# Reshaping a minibinder's sheet against 8-oxo-dGTP diphosphatase

The target is 8-oxo-dGTP diphosphatase from Pseudomonadota: MTIHVVAGALVDDSRVLLAQRKPDAHLGGLWEFPGGKVEPGEDAGSALKRELSEEIGILVVNAEPLLAHTHHYPDKSVLLDVWTVTQWEGEPHGREGQRLAWVAAPEIPDWPLPAADAPVVAKLIASLEAKA

The starting minibinder is: MRLSEEEVERLLEENAEIQIFEAEAGRRRLYAVSMVFKGDVRVDEELVRQLFEAAKRRAEREAGAEAEILMAVPEIGEDGRAVSLTSLFRARRR

A model of the two together, with the target as the first chain:
């Protein structure tokens, strides 16, 4: 079974926003890119906008696909569909009590992230450092 | 537990599915190596270290260059069985 999850990497001046997973979630306490499951009948862009509004209180204005890859767990797979978000309205805040942090792209690997995020981190570092 | 490099590679060949993701922009090359275990492999701290060393060798082979580890994430079940090991490497500039 494959679950489709969208996530947004908000980029501001080569910094990327991370959110700490809620303590009761799978791999609770780790930091991640905010997002959630795509609902039946919902496209990825719509899911991204909905999830970021619900979780961090922003209205996505501009987002582009960054990387989609499948991570395998013993009894399921997750298609992790990550978008860079470069323009939004509102101030990001943890609407569900999660903590947020702005992290320089090369420092992201120093944060406790889920295994599934490693390819995304690779793409972010390469992309953002190439423009430096 | 300490295995030879040959034994580690055989263990991986028999028990794991390995994927390598390359991200390249300009002269910056990064590799994510995912090892997902399908067989029942119990690991201790030393074997985990050896498995990440094997991941490094694979990243270096792919890159044609030495690489440094940036991130290492072991996913080990409560019974000590390896679920996955995922790592991120940066290849040296040429």
């Amino acid at each position: 079974m494959t679950i489709h999850v969208v996530a947004g990497a908000l980029v501001d001046d080569s910094r990327v926003l991370l959110a700490q997973r809620k303590p009761d979630a799978h791999l609770g306490g780790l930091w991640e890119f905010p997002g959630g499951k795509v609902e039946p009948g919902e496209d990825a862009g719509s899911a991204l906008k909905r999830e970021l509004s619900e979780e961090i209180g922003i209205l996505v204005v501009n987002a582009e696909p960054l990387l989609a890859h499948t991570h395998h767990y013993p009894d399921k797979s997750v298609l992790l569909d990550v978008w860079t978000v470069t323009q939004w309205e509102g101030e990001p805040h943890g609407r569900e009590g999660q903590r947020l942090a702005w992290v320089a792209a090369p420092e992201i690997p120093d944060w406790p992230l889920p295994a599934a995020d490693a390819p995304v981190v690779a793409k972010l570092i390469a992309s953002l450092e190439a423009k430096a | 537990m300490r295995l030879s490099e040959e034994e580690v590679e055989r263990l991986l060949e028999e028990n794991a599915e390995i994927q390598i993701f390359e991200a390249e922009a300009g002269r910056r090359r990064l590799y994510a190596v995912s090892m997902v275990f399908k067989g029942d492999v119990r690991v201790d701290e030393e074997l985990v270290r050896q498995l990440f060393e094997a991941a490094k060798r694979r990243a270096e082979r792919e890159a044609g260059a030495e690489a440094e580890i940036l991130m290492a994430v072991p996913e080990i079940g409560e019974d000590g069985r390896a679920v996955s090991l995922t790592s991120l490497f940066r290849a040296r500039r040429r």

Nothing here is measured: all structures and binding outcomes are computational predictions.

## The target's helical face

The first mutant combines Glu75→Leu and Leu88→Val. In the starting design, our initial reference, binder Glu75 rests on target Ala115, and binder Leu88 on target Val121 and Ala122. The predicted verdict is a badly impaired binder. Leu75 finds no steady partner, while Val88 trades target Val121 for Ala118. Shortening both side chains probably costs useful reach.

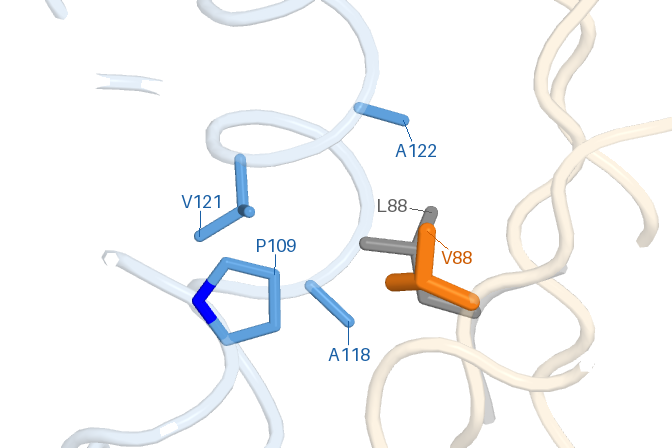
Leu88→Val beside target Ala118, Val121 and Ala122, with the old side chain gray, the new one orange and target residues blue. Here and below, any dashes link polar atoms that lie close in one sampled model; the text goes by what most predictions agree on, which may be fewer bonds.

Next come Phe21→Trp and Glu75→Asp, at positions touching target Pro119 and Ala115, respectively. Computed against the reference, the outcome is strongly negative for binding. Trp21 keeps the proline contact but adds no partner, and Asp75 loses the alanine. Preserving the charge at 75 may not make up for a shorter chain.

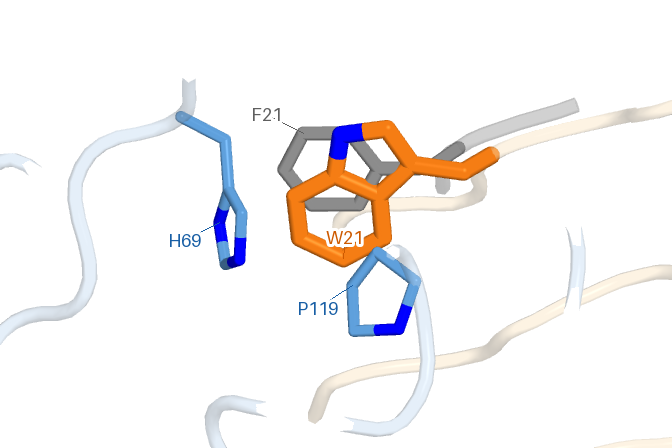
Phe21→Trp with target His69 and Pro119.

Arg28→Leu replaces a second-strand residue that forms a salt bridge with target Glu129, while Met35→Ile changes one with no steady target contact. After these substitutions, the binder is expected to gain affinity, and this mutant becomes the reference. Leu28 lies against target Ile125 and Glu129, and binder Ala25 now reaches target Glu129 and Ala130. Nonpolar packing may be worth more here than a salt bridge competing with water, though Ile35 could also help by favoring a strand conformation.

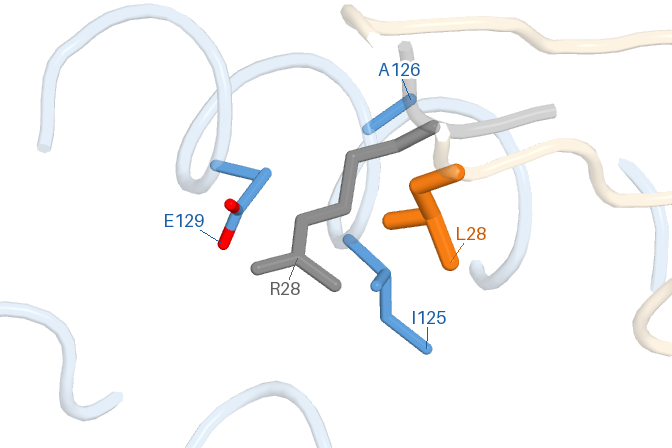
Arg28→Leu with target Ile125, Ala126 and Glu129.

## Around target Ala115 and Ala122

Phe21→His, Glu75→Asp and Thr86→Leu arrive together. Binder Phe21 now touches target Leu67, Pro119, Ala122 and Lys123, while the other two meet target Ala115. This mutant's modelled hold is much weaker. No reliable binding arrangement emerges, so any explanation is tentative: histidine is more polar, aspartate shorter, and leucine may crowd the target.

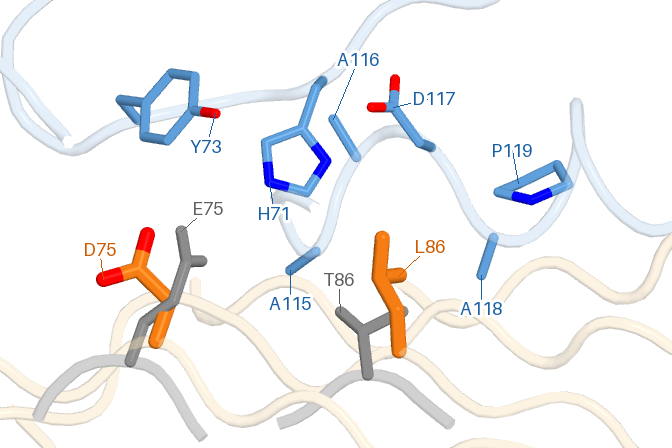
Thr86→Leu and Glu75→Asp near target His71, Ala115 and Ala118.

The binder is next altered by Ala23→Ile, opposite target Ala122, and Glu75→Pro, opposite target Ala115. Its predicted grip loosens sharply, and its position becomes uncertain. Isoleucine may not fit where two alanines met, and proline, lacking a backbone NH, could disrupt the third strand.

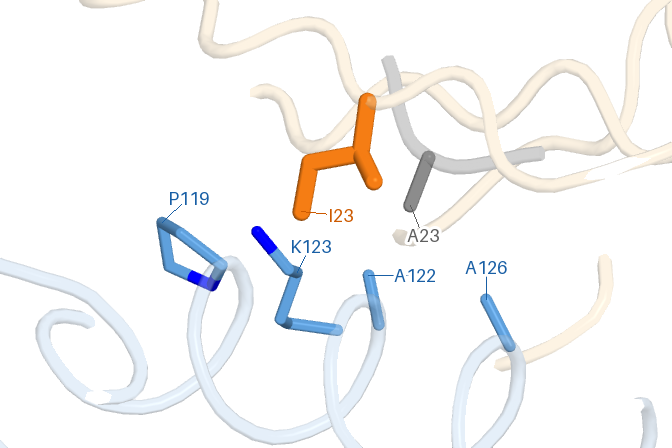
Ala23→Ile among target Pro119, Ala122, Lys123 and Ala126.

Ala25→Leu, Ala32→Gly and Leu70→Ala span three strands. Binder Ala25 touches target Ala126, Glu129 and Ala130; Ala32 meets target Ala118 and Pro119; and Leu70 meets target Pro109. The computed verdict is severe impairment, without a dependable model of the complex. Added bulk at 25 or lost packing at the other two sites could be responsible.

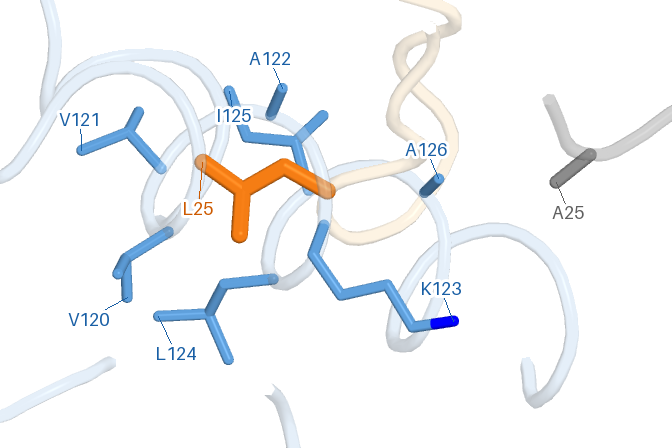
Ala25→Leu, laid onto the reference pose, near target Ala122, Ile125 and Ala126.

Leu30→Phe and Leu88→Gln change two leucines that share target Ala122, the first also touching target Ile125 and the second target Val121. Relative to the reference, the calculation is strongly unfavorable for binding. The binder cannot be placed with confidence; a rigid ring and a polar amide may both suit this nonpolar patch poorly.

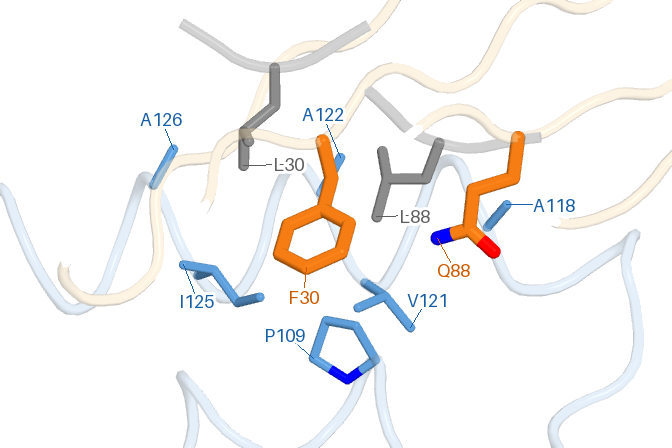
Leu88→Gln and Leu30→Phe with target Val121, Ala122 and Ile125.

## From target Pro109 to Ala130

Phe21→Leu, Ala25→Pro and Leu28→Ile alter the ring over target Pro119 and two residues beside target Glu129. Afterward, the binder is expected to show a large loss of affinity. Leu21 retains only target Leu67 and Lys123, Pro25 has no steady contact, and Ile28 shifts to target Ala126. Binder Arg90 gains a salt bridge to target Glu129, apparently too little to offset the lost packing.

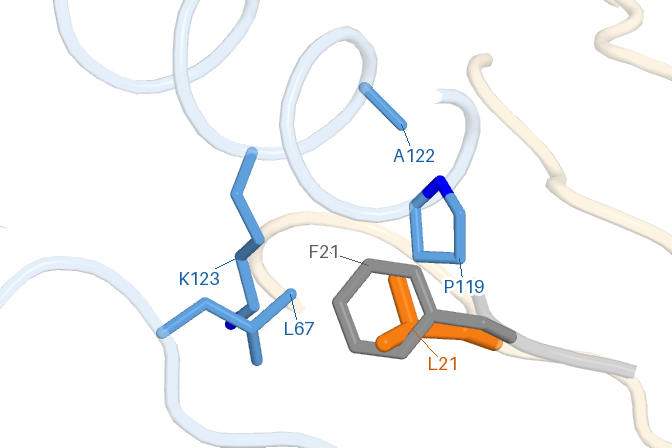
Phe21→Leu with target Leu67, Pro119, Ala122 and Lys123.

Leu30→Val and Leu88→Trp revisit the pair covering target Val121, Ala122 and Ile125. The predicted hold is far weaker, and the binder sits differently. Val30 moves to target Pro109, while Trp88 spreads over target Pro109, Leu113, Pro114, Asp117 and Ala118, hydrogen bonding to the Leu113 backbone. The bulky ring probably gains these contacts at the expense of the original fit.

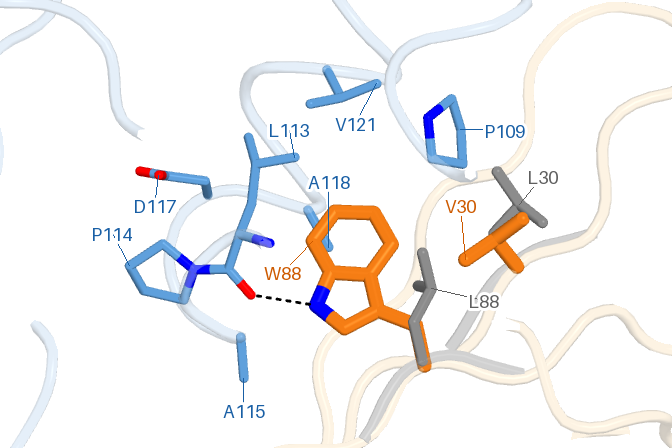
Leu88→Trp and Leu30→Val near target Pro109, Leu113 and Pro114, with the old binder laid onto the new pose.

Leu28→Met changes the contact with target Ile125 and Glu129, and Leu88→Glu the one with target Val121 and Ala122. The modelled grip is greatly loosened, leaving no trustworthy pose. Burying a charge against nonpolar residues is a plausible cause, although methionine's share is unknown.

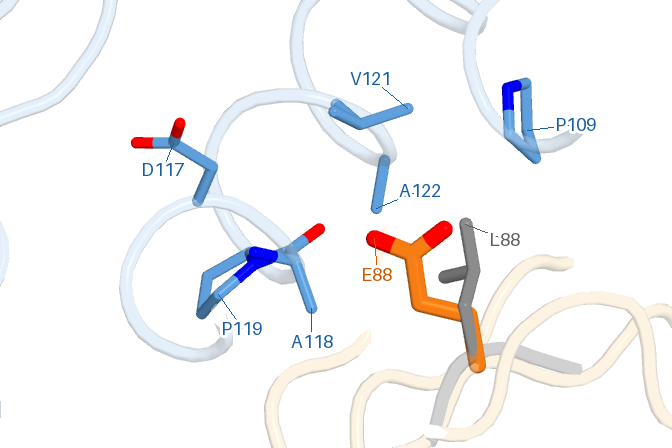
Leu88→Glu, laid onto the reference pose, near target Ala118, Val121 and Ala122.

Gln19→Glu alters a residue that grazes target Thr70 and His72, and Ala32→Gln one that sits against target Ala118 and Pro119. The prediction is a much poorer binder, with no clear docking position. Glutamine may need more room than position 32 offers, and the new charge at 19 could also matter.

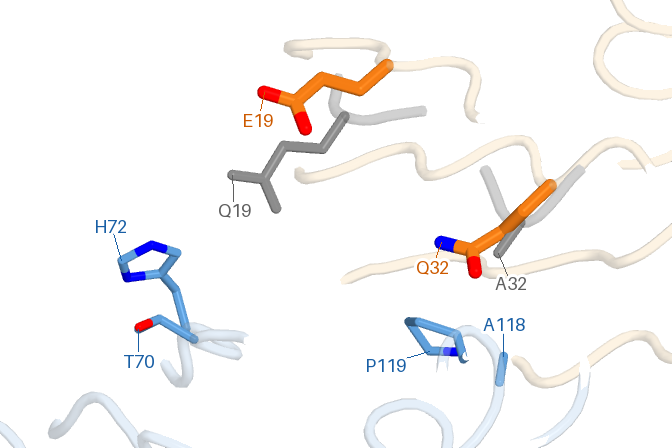
Ala32→Gln and Gln19→Glu with target Thr70, His72, Ala118 and Pro119.

Glu24→Gln comes with Leu51→Tyr. Binder Glu24 only brushes target Ala126, and Leu51, in the binder's second helix, has no steady target contact. Computed against the reference, the outcome is positive for binding, and both substitutions are carried forward. Neither residue gains a partner, so the contacts do not explain the improvement.

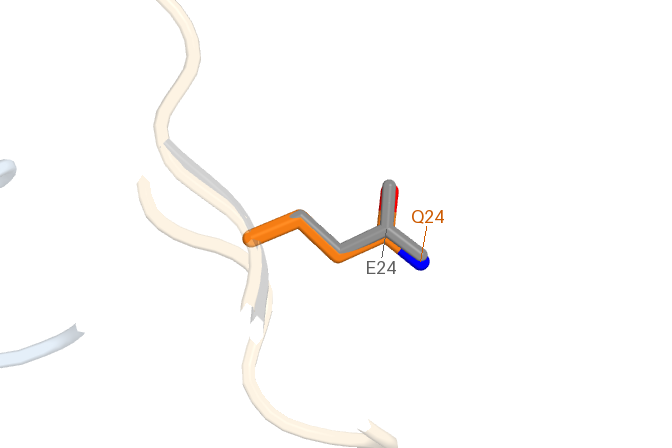
Glu24→Gln, with no target residue close enough to be drawn.

## The target's histidine strand and neighboring helical face

Ala23→Tyr and Glu75→Met replace the alanine facing target Ala122 and a glutamate that now hydrogen bonds to target His71 while touching target Ala115. A steep drop in affinity is predicted, and the bound arrangement is unresolved. Tyrosine is probably too large, and methionine is a poor stand-in for a hydrogen-bonding carboxylate.

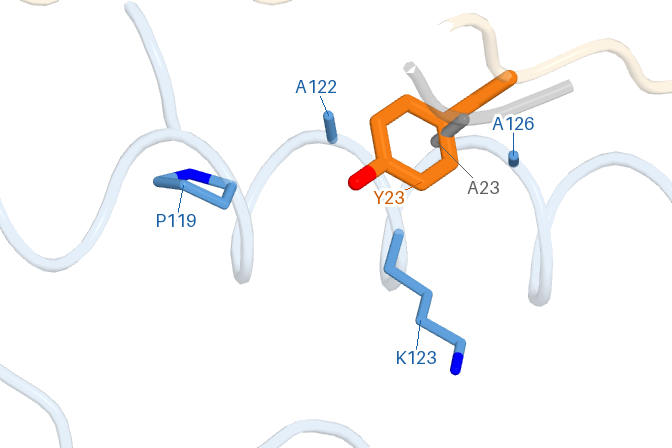
Ala23→Tyr among target Pro119, Ala122, Lys123 and Ala126.

Another mutant carries Val36→Glu, Val73→Ile and Thr86→Ala. Binder Val36 scarcely reaches target His72, while the other two touch target Ala115. The modelled hold is stronger, making this the reference. Glu36 lies against target His71 and His72 and hydrogen bonds to both, including the His72 backbone. Ile73 extends to target Leu113 and Pro114, and Ala86 keeps target Ala115.

Nearby, binder Gln19 bonds to the backbone of target Thr70, and binder Phe21 exchanges target Leu67, Ala122 and Lys123 for His69. Polar partners for the strand and fuller packing on the loop probably help, though no substitution is tested alone.

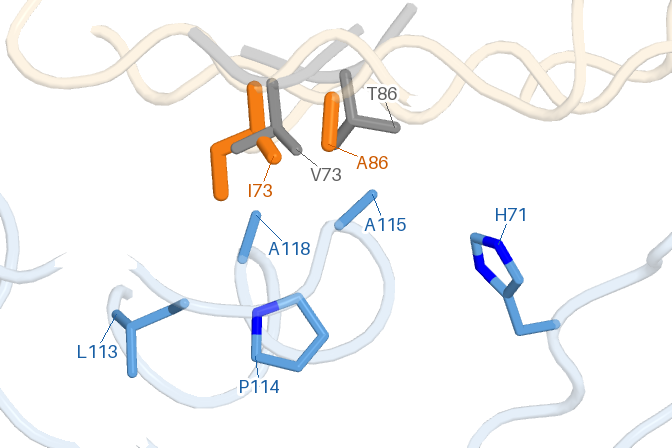
Val73→Ile and Thr86→Ala with target Leu113, Pro114 and Ala115.

Ala23→Thr and Glu36→Ile then alter the contact with target Ala122 and the bonds to target His71 and His72. The predicted grip loosens. Thr23 adds target Ala126, while Ile36 still touches both histidines but no longer hydrogen bonds to them. This suggests that those bonds matter, although the larger residue at 23 may contribute.

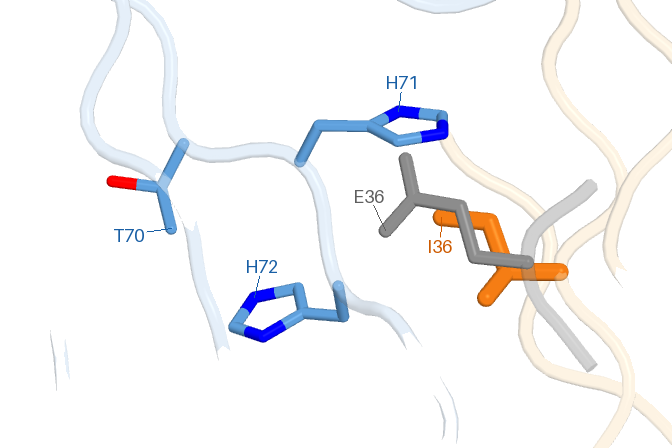
Glu36→Ile with target Thr70, His71 and His72.

Leu30→His and Leu88→Phe replace both leucines on target Ala122, the first of which also meets target Ile125. The computed verdict is a severely impaired binder with no convincing placement. Flat rings may fit this surface less well than leucine's branched chain.

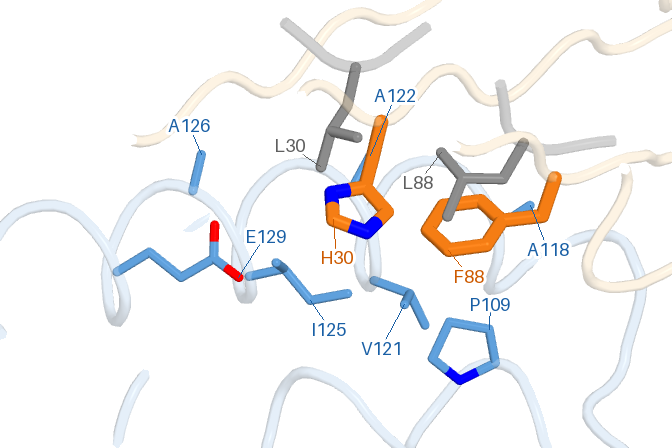
Leu88→Phe and Leu30→His with target Val121, Ala122 and Ile125.

## The whole interface

The best design carries Glu24→Gln, Arg28→Leu, Met35→Ile, Val36→Glu, Leu51→Tyr, Val73→Ile and Thr86→Ala. It is predicted to bind far better than the start, with a confidently modelled interface.

Its sequence is: MRLSEEEVERLLEENAEIQIFEAQAGRLRLYAVSIEFKGDVRVDEELVRQYFEAAKRRAEREAGAEAEILMAIPEIGEDGRAVSLASLFRARRR

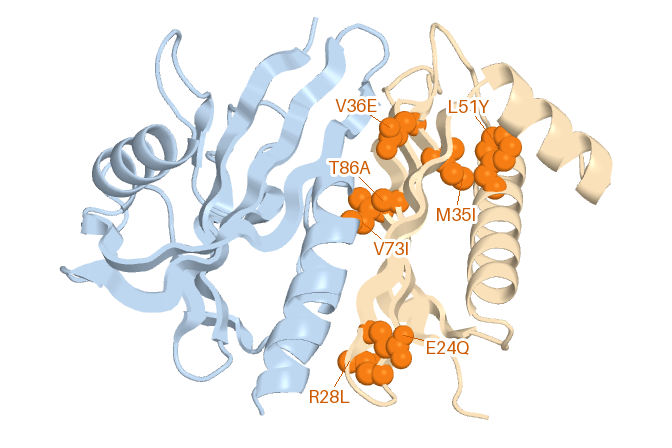
The final complex, with the target pale blue, the binder pale orange and side chains that differ from the start as orange spheres.

The predictions favor a close, mostly nonpolar fit over the target's helical face. On the binder, that means small alanines at 23, 25, 32 and 86, leucines at 28, 30 and 88, and Phe21 over target Pro119. Binder Met71 covers target Pro109, Ala118 and Val121, while binder Ile73 reaches the adjoining loop.

Along the target's strand, they favor hydrogen-bonding side chains: binder Gln19 for the Thr70 backbone, and binder Glu36 for target His71 and His72. Binder Glu75 is also worth keeping, as it both touches target Ala115 and bonds to its backbone.

The changes to avoid appear to be added bulk at binder positions 23, 25 and 32, proline in the strands, and replacement of Phe21, Leu30, Glu75 or Leu88. Because every mutant combines substitutions, these preferences are inferences from combinations rather than isolated effects.